Substitutions in an antibody Fv designed against a Deinococcus response regulator

The target is a response regulator transcription factor from Deinococcus, possibly a single domain of it: MDGIQTAAEVKRGWPGSGIRVPHATSPLTPRETEVLRLIADGQGNREIAEQLGMSVSTVKLHVQDILVKLRAADRTQAAVQALRRGLL

The starting Fv, numbered sequentially along each chain, is: VH: EVQLVESGGGLVQPGGSLRLSCAASGFTISDYFIHWVRQAPGKGLEWVARIRTETGSIRYADSVKGRFTISADTSKNTAYLQMNSLRAEDTAVYYCAKGQRSPLLGGLDVWGQGTLVTVSS VL: DIQMTQSPSSLSASVGDRVTITCRASQDLNASGVNLLAWYQQKPGKAPKLLIYWADRLESGVPSRFSGSGSGTDFTLTISSLQPEDFATYYCQQFRSSPFTFGQGTKVEIK

The two are predicted to dock like this:
Amino acid sequence: MDGIQTAAEVKRGWPGSGIRVPHATSPLTPRETEVLRLIADGQGNREIAEQLGMSVSTVKLHVQDILVKLRAADRTQAAVQALRRGLL
Amino acid sequence: EVQLVESGGGLVQPGGSLRLSCAASGFTISDYFIHWVRQAPGKGLEWVARIRTETGSIRYADSVKGRFTISADTSKNTAYLQMNSLRAEDTAVYYCAKGQRSPLLGGLDVWGQGTLVTVSS
Amino acid sequence: DIQMTQSPSSLSASVGDRVTITCRASQDLNASGVNLLAWYQQKPGKAPKLLIYWADRLESGVPSRFSGSGSGTDFTLTISSLQPEDFATYYCQQFRSSPFTFGQGTKVEIK
Repeated sequence: MDGIQTAAEVKRGWPGSGIRVPHATSPLTPRETEVLRLIADGQGNREIAEQLGMSVSTVKLHVQDILVKLRAADRTQAAVQALRRGLL
Repeated sequence: EVQLVESGGGLVQPGGSLRLSCAASGFTISDYFIHWVRQAPGKGLEWVARIRTETGSIRYADSVKGRFTISADTSKNTAYLQMNSLRAEDTAVYYCAKGQRSPLLGGLDVWGQGTLVTVSS
Repeated sequence: DIQMTQSPSSLSASVGDRVTITCRASQDLNASGVNLLAWYQQKPGKAPKLLIYWADRLESGVPSRFSGSGSGTDFTLTISSLQPEDFATYYCQQFRSSPFTFGQGTKVEIK
């Protein structure tokens, strides 16, 4: 039931600082997870496209899929949700 | 001790250029966003720009876009603000500040002492 | 851009008073159950100091007399018992979207 990380837990180094603790099956594919991690690091679509070796159009499609899957209104909501749920 | 130290401020004429430095110690700048925030004399704080050096992710305030360039040199653990086409309204104390590891936490948790830039004819 | 408006612009209070400062955003700062807002203290001639992040989370090393509350567009910083060292100007900042704008500041003067 409770997979929500506290602000202190997020501050101590989630995401990207260590082994993720599994507590729920992620609704995201591995590629969508990579895209969302870069969103959480503050990257825009052009920067994400460059880093992952894909077109900006492809990044936009991944972002759209992520928003649908997480029922998030925008990329910031998606990134915050994912950080709090430990999906990244 | 985690510390940021700004330098490079001074007096410059309108249309001139200046480069500010933000030297970090006690942490690796590539792990964090580095921000520039300015404060005109007797006025409030104004966010200027940020960079994540690891990825080159950069954002500017509209008031400085096209005139200012934020950059960093990780080998020197230092961020920079190149200011071109300076105007009188750019007169301010310029702070550099460290964001948290995740930008979505928000909050600038370490600040330098500031460096004064005066743009006057 | 998200506009941030603080109230009041200044206030005077005595040591021991409860002080409240408000910050209003022109757009909702909520993102998936947290509010992307920080509070800072700035003393004359010094750099700002982070007090609160995520609207109500106390930064490490900040005295517990400081607290943050509110959600959406309306936020409050409270000093439960004003101390002499709390003479300063206080700023809110949103980080919901770039540019990461500040409020205009609230100056707290101690009588």

All structures and outcomes below are computed predictions, not measurements, and may not reflect real binding.

The first variant is heavy L105E/D109Q, in CDR-H3, where Leu105 rests against target Val10 and Lys11 and Asp109 grazes that lysine. It ranks lower than the starting design, which remains the parent sequence. No reliable pose emerges, though a glutamate may be poorly suited to the nonpolar surface of target Val10.

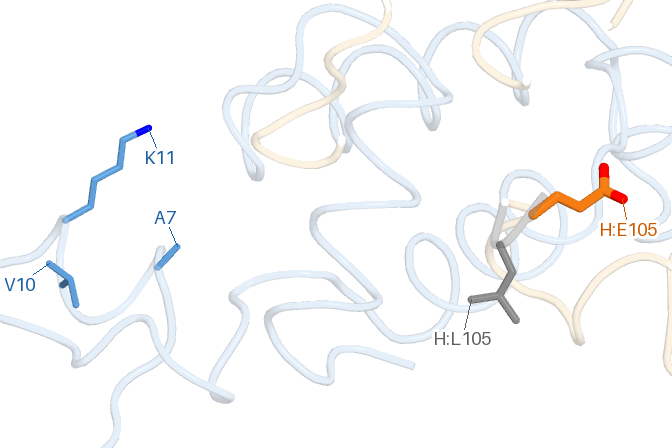
Heavy L105E with target Ala7, Val10 and Lys11; in close-ups the old side chain is gray, the new one orange and the target blue. Here and below, any dashes link polar atoms that lie close in one sampled model; the text goes by what most predictions agree on, which may be fewer bonds.

Light V34F enlarges a CDR-L1 valine that lies against target Arg84. This variant ranks lower. Its placement is uncertain, but the aromatic ring may be too bulky for the space beside the target helix.

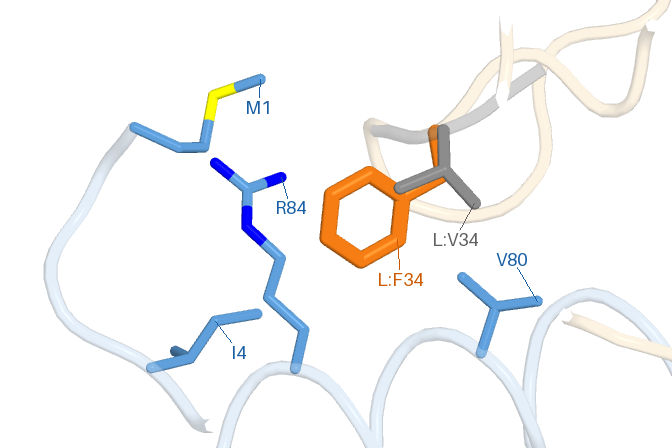
Light V34F with target Met1, Ile4, Val80 and Arg84.

Heavy P103G/light S32G introduces two glycines. Heavy Pro103 contacts target Asp41, while light Ser32 hydrogen-bonds to the backbone of target Gln77 and sits against Val80 and Gln81. The pair ranks lower and yields no dependable complex. Lost side chains or added flexibility in either loop could be responsible.

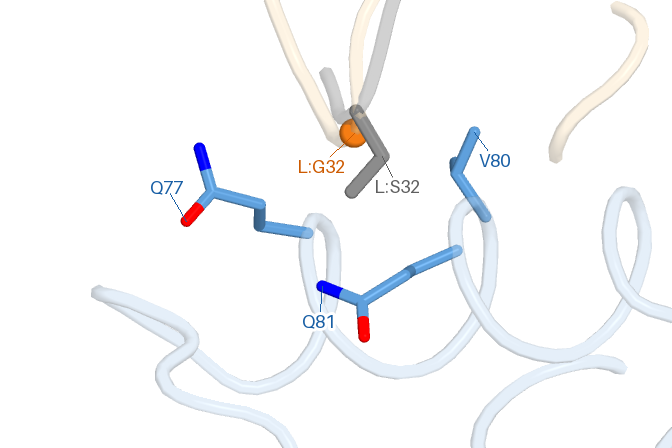
Light S32G with target Gln77, Val80 and Gln81.

In heavy I58Y/light E59D, the original isoleucine only brushes target Glu47, and the glutamate forms a salt bridge with target Lys11. The ranking is essentially unchanged, so the parent sequence is kept. Heavy Tyr58 stays peripheral and light Asp59 retains the bridge, suggesting that charge matters more there than length.

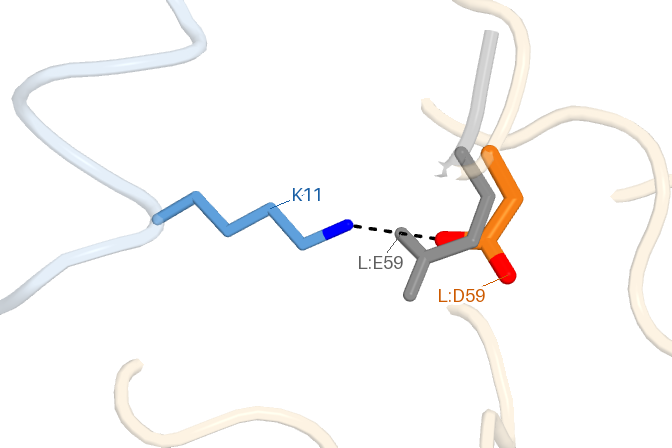
Light E59D with target Lys11.

Heavy Q100E/P103I alters CDR-H3, where Gln100 hydrogen-bonds to target Lys11 and Pro103 meets target Asp41. It ranks about level with the parent sequence and is not adopted. Heavy Glu100 forms a salt bridge with the lysine, while heavy Ile103 contacts target Gly42 and shares a backbone hydrogen bond with Ala40. Light Val34 gains contact with target Val80, and heavy Thr55 loses target Gln43. Gains and costs may cancel.

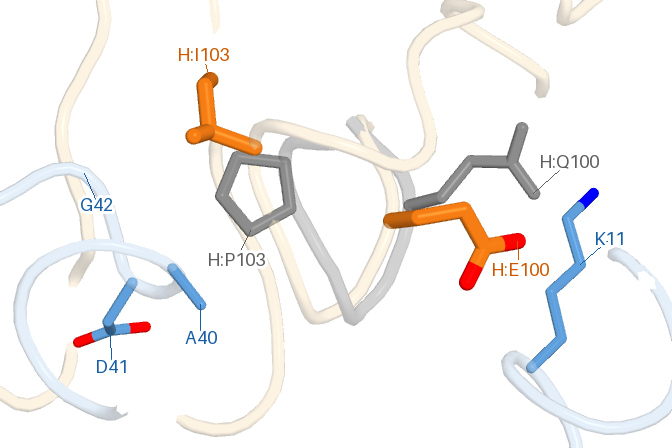
Heavy Q100E/P103I with target Lys11, Ala40, Asp41 and Gly42.

Light S98R replaces a CDR-L3 serine that has no consistent target contact. The variant ranks higher and becomes the parent sequence. Light Arg98 only just reaches target Gly42, and heavy Ser57 loses its hydrogen bond to target Glu47, so the contacts do not explain the gain. Added positive charge may complement the acidic Asp41 and Glu47 in this stretch of the target.

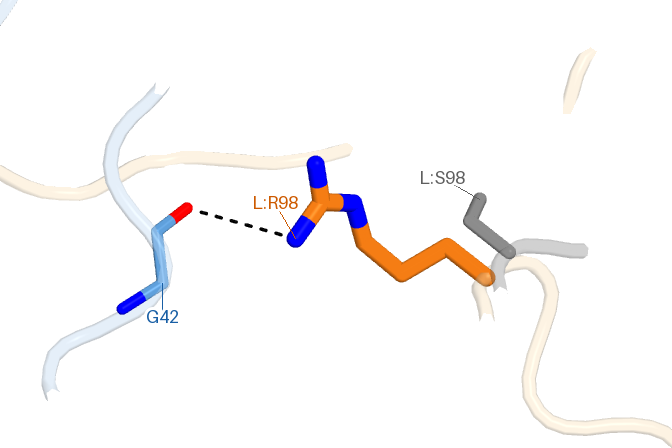
Light S98R with target Gly42.

The next variant is heavy L105P/light S32K. Heavy Leu105 now lies against target Trp14, and light Ser32 keeps its earlier contacts while its backbone hydrogen-bonds to target Arg84. The combination ranks far lower and cannot be placed with confidence. Proline may distort CDR-H3, and lysine may not fit where serine approaches the target helix.

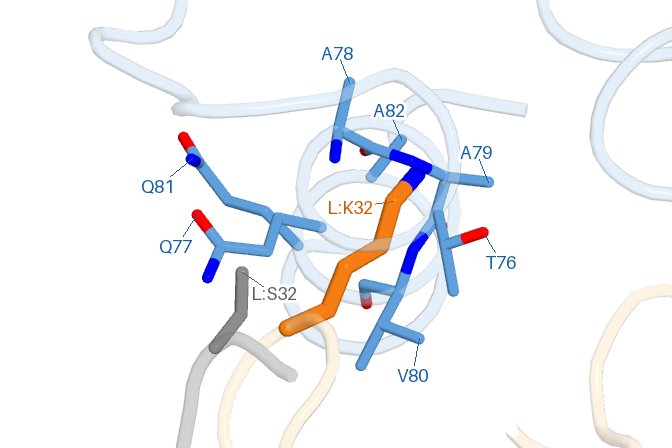
Light S32K, overlaid on the parent pose, with target residues Thr76 through Ala82.

Heavy R59V/L105V substitutes valine for both the CDR-H2 arginine paired with target Glu47 and the leucine beside target Trp14. The result ranks lower. Heavy Val105 contacts target Val10 and Lys11, and heavy Gln100 and Arg101 gain contacts nearby, but heavy Val59 has no steady partner. The missing salt bridge is a plausible cause, though its effect is not isolated.

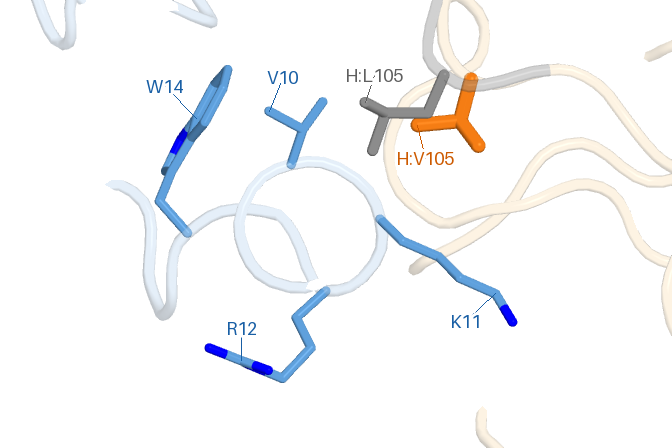
Heavy L105V with target Val10, Lys11, Arg12 and Trp14.

Heavy P103I, now alone, replaces the proline resting on target Asp41. It ranks lower. The isoleucine merely skims target Ala40, Asp41 and Gly42, although light Val34 picks up target Val80. Proline probably holds CDR-H3 in a shape that fits this surface, and heavy Q100E may have offset its loss earlier.

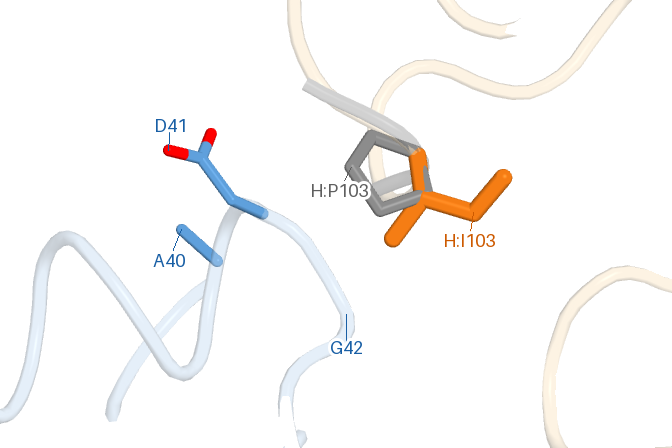
Heavy P103I with target Ala40, Asp41 and Gly42, the parent overlaid on the new pose.

Heavy S57E places an acid in CDR-H2, where the serine lightly touches target Gly42. This variant ranks lower. Heavy Glu57 sits against that glycine but also near target Glu47, and heavy Arg52 loses its salt bridge to target Asp41. Repulsion from the acidic patch is the likely cost.

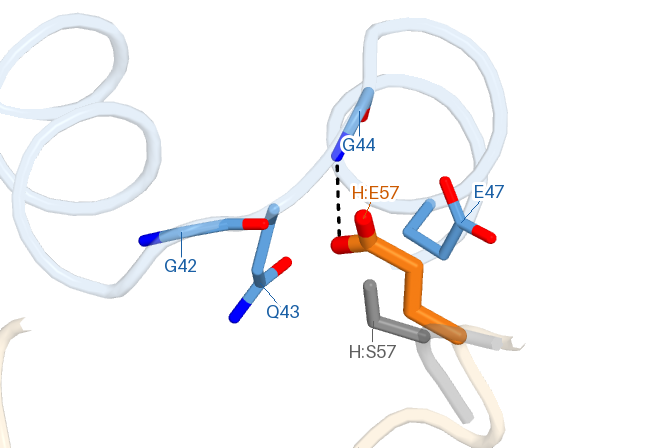
Heavy S57E with target Gly42, Gln43, Gly44 and Glu47, the parent overlaid on the new pose.

Light Y53N changes a framework tyrosine in marginal contact with target Lys11. The substitution ranks lower, and the asparagine makes no lasting contact. So small a contact hardly explains the drop; the ring may also support the neighboring CDR-L2.

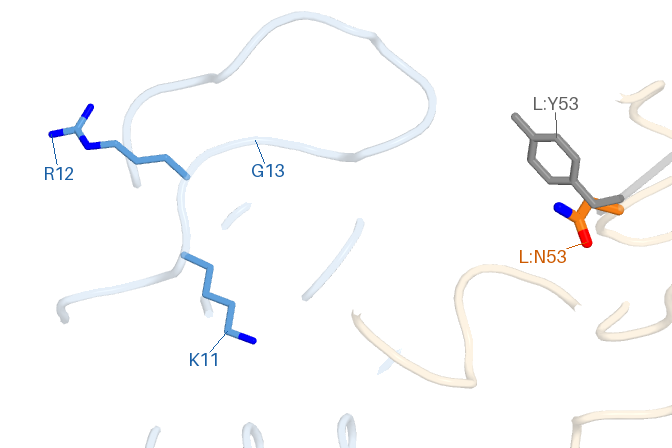
Light Y53N with target Lys11, Arg12 and Gly13.

Light S32L replaces only the serine that meets target Gln77, Val80, Gln81 and Arg84. It ranks far lower, with no trustworthy pose. Leucine is larger and lacks a hydroxyl. Together with the glycine and lysine variants, this suggests a need for a small side chain able to hydrogen-bond to the target backbone.

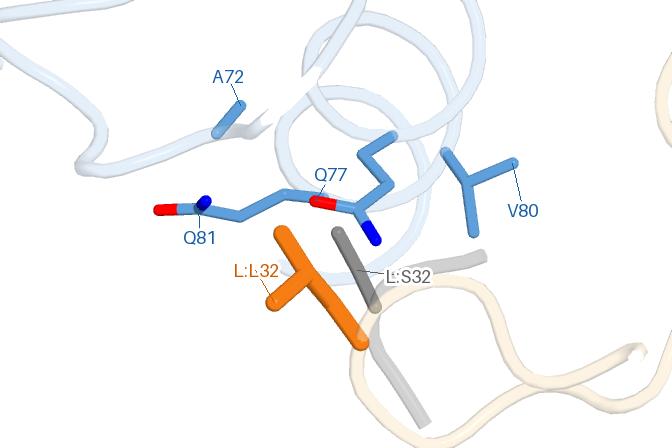
Light S32L with target Ala72, Gln77, Val80 and Gln81.

Heavy F33D/light L36Y changes a CDR-H1 phenylalanine lying on target Asp41 and a CDR-L1 leucine that grazes target Thr76. The pair ranks far lower, and its binding mode is unresolved. An aspartate facing target Asp41 would trade packing for repulsion, although the bulkier tyrosine may also contribute.

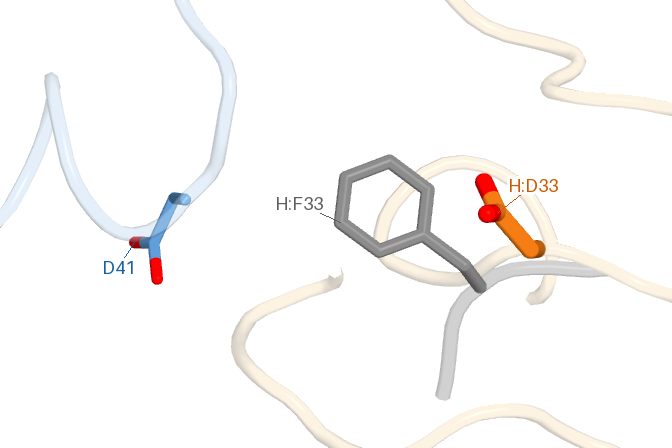
Heavy F33D with target Asp41.

Heavy T55G/S57T modifies two loosely engaged CDR-H2 residues: Thr55 near target Asp41, Gln43 and Gln51, and Ser57 near target Gly42. Ranking higher, this variant becomes the parent sequence. Contacts remain faint, with both new residues near target Gln43 and Glu47, and give no clear explanation. Glycine may let the loop turn more easily, but either substitution could account for the gain.

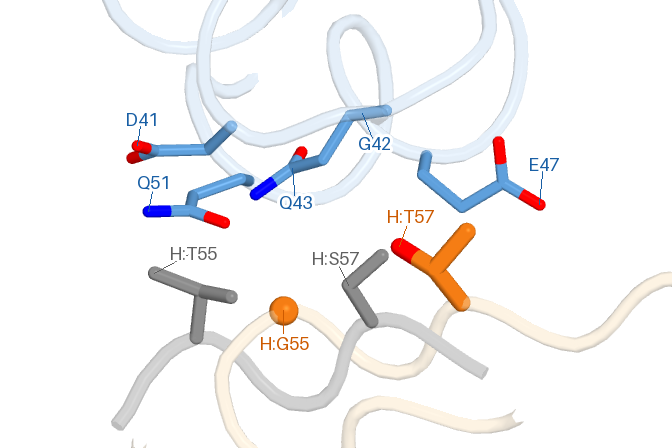
Heavy T55G/S57T with target Asp41, Gly42, Gln43, Glu47 and Gln51.

Heavy R101V/light E59Q neutralizes an arginine lying against target Trp14 and the glutamate paired with target Lys11. It ranks far lower. Heavy Val101 contacts the lysine, but light Gln59 disengages, light Trp54 loses target Ala7 and Arg84, and light Arg57 loses target Ala7. Since aspartate is tolerated at light position 59, the salt bridge may anchor CDR-L2, although the heavy substitution could share the blame.

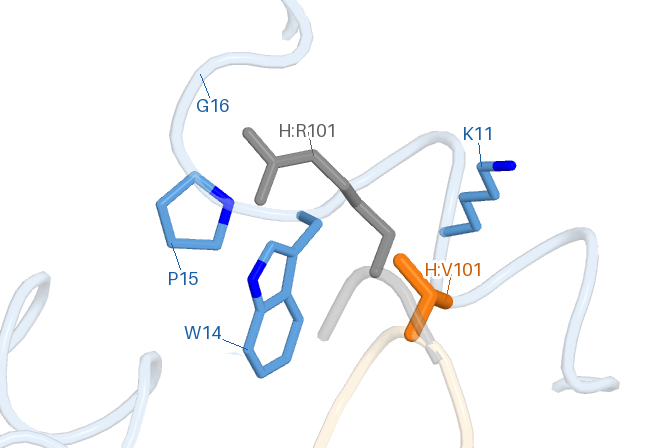
Heavy R101V with target Lys11, Trp14, Pro15 and Gly16.

Heavy P103I is applied to the current parent sequence, whose proline still contacts target Asp41. Here it ranks far lower. The isoleucine scarcely reaches target Ala40 and Gly42, heavy Phe33 loses target Gly42, and heavy Arg52 loses a hydrogen bond to the target Asp41 backbone. The proline appears to help seat neighboring loops, to a degree that depends on the surrounding sequence.

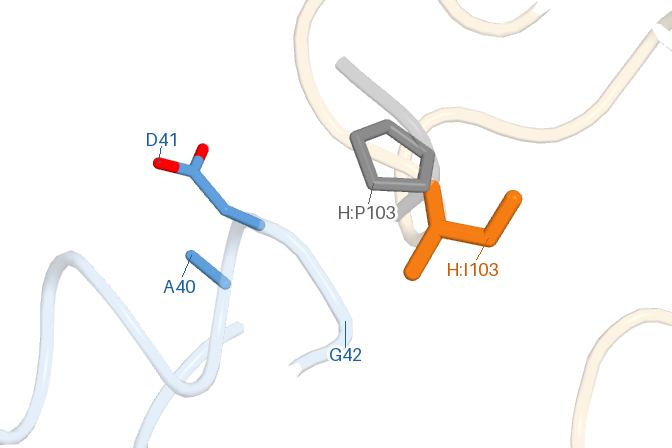
Heavy P103I with target Ala40, Asp41 and Gly42.

Heavy T57R/light P99T replaces a threonine at the fringe of target Gly42, Gln43 and Glu47 and a CDR-L3 proline without steady contact. The variant ranks higher and is adopted. Heavy Arg57 forms a salt bridge with target Asp41, lies against Gln43 and hydrogen-bonds to Gln51, while light Thr99 stays off the target. Heavy Arg59 and Ser102 gain hydrogen bonds to the target backbone, as heavy Arg52 and Gln100 lose hydrogen bonds. The arginine plausibly suits the acidic patch, though an indirect effect of the light substitution cannot be excluded.

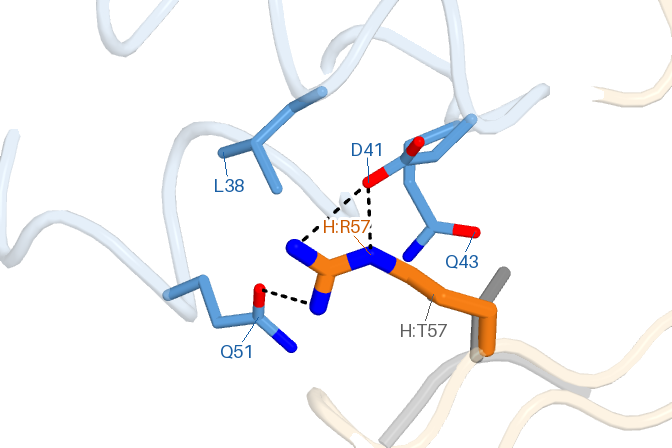
Heavy T57R with target Leu38, Asp41, Gln43 and Gln51, the parent overlaid on the new pose.

The best design carries heavy T55G/S57R and light S98R/P99T, ranks far higher than the start and has a confidently predicted interface. Its sequence is: VH: EVQLVESGGGLVQPGGSLRLSCAASGFTISDYFIHWVRQAPGKGLEWVARIRTEGGRIRYADSVKGRFTISADTSKNTAYLQMNSLRAEDTAVYYCAKGQRSPLLGGLDVWGQGTLVTVSS VL: DIQMTQSPSSLSASVGDRVTITCRASQDLNASGVNLLAWYQQKPGKAPKLLIYWADRLESGVPSRFSGSGSGTDFTLTISSLQPEDFATYYCQQFRSRTFTFGQGTKVEIK

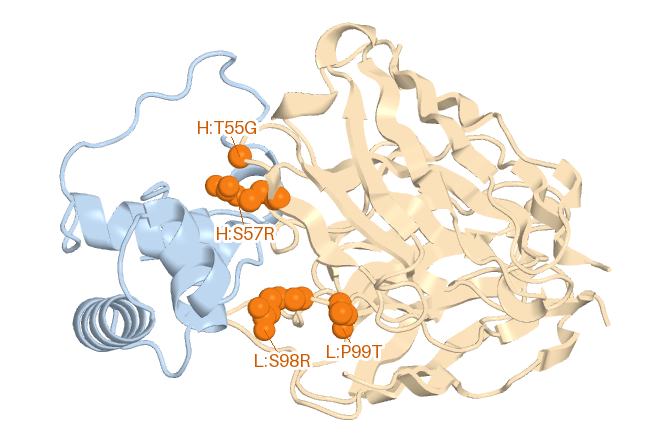
The final complex, with the target pale blue, the binder pale orange and side chains that differ from the start as orange spheres.

The predictions favor positive charge around target Asp41 and Glu47, supplied by arginines at heavy positions 52, 57 and 59 and light position 98. Heavy Phe33 and Pro103 provide packing on target Asp41, and glycine fits at heavy position 55. Along the target helix from Gln77 to Arg84, they favor a small hydrogen-bonding serine at light position 32 and a compact valine at light position 34, with heavy Leu104 against target Val80. Around target Val10 and Lys11, they favor leucine at heavy position 105, tyrosine at light position 53 and an acid at light position 59. They disfavor acids facing the acidic patch, added bulk in CDR-L1 and, in most contexts, replacement of heavy Pro103. The preferences at heavy positions 33, 55, 59 and 105 and light position 59 rest on paired substitutions and are less certain, while heavy Arg52 and Leu104 are supported by modelled contacts alone.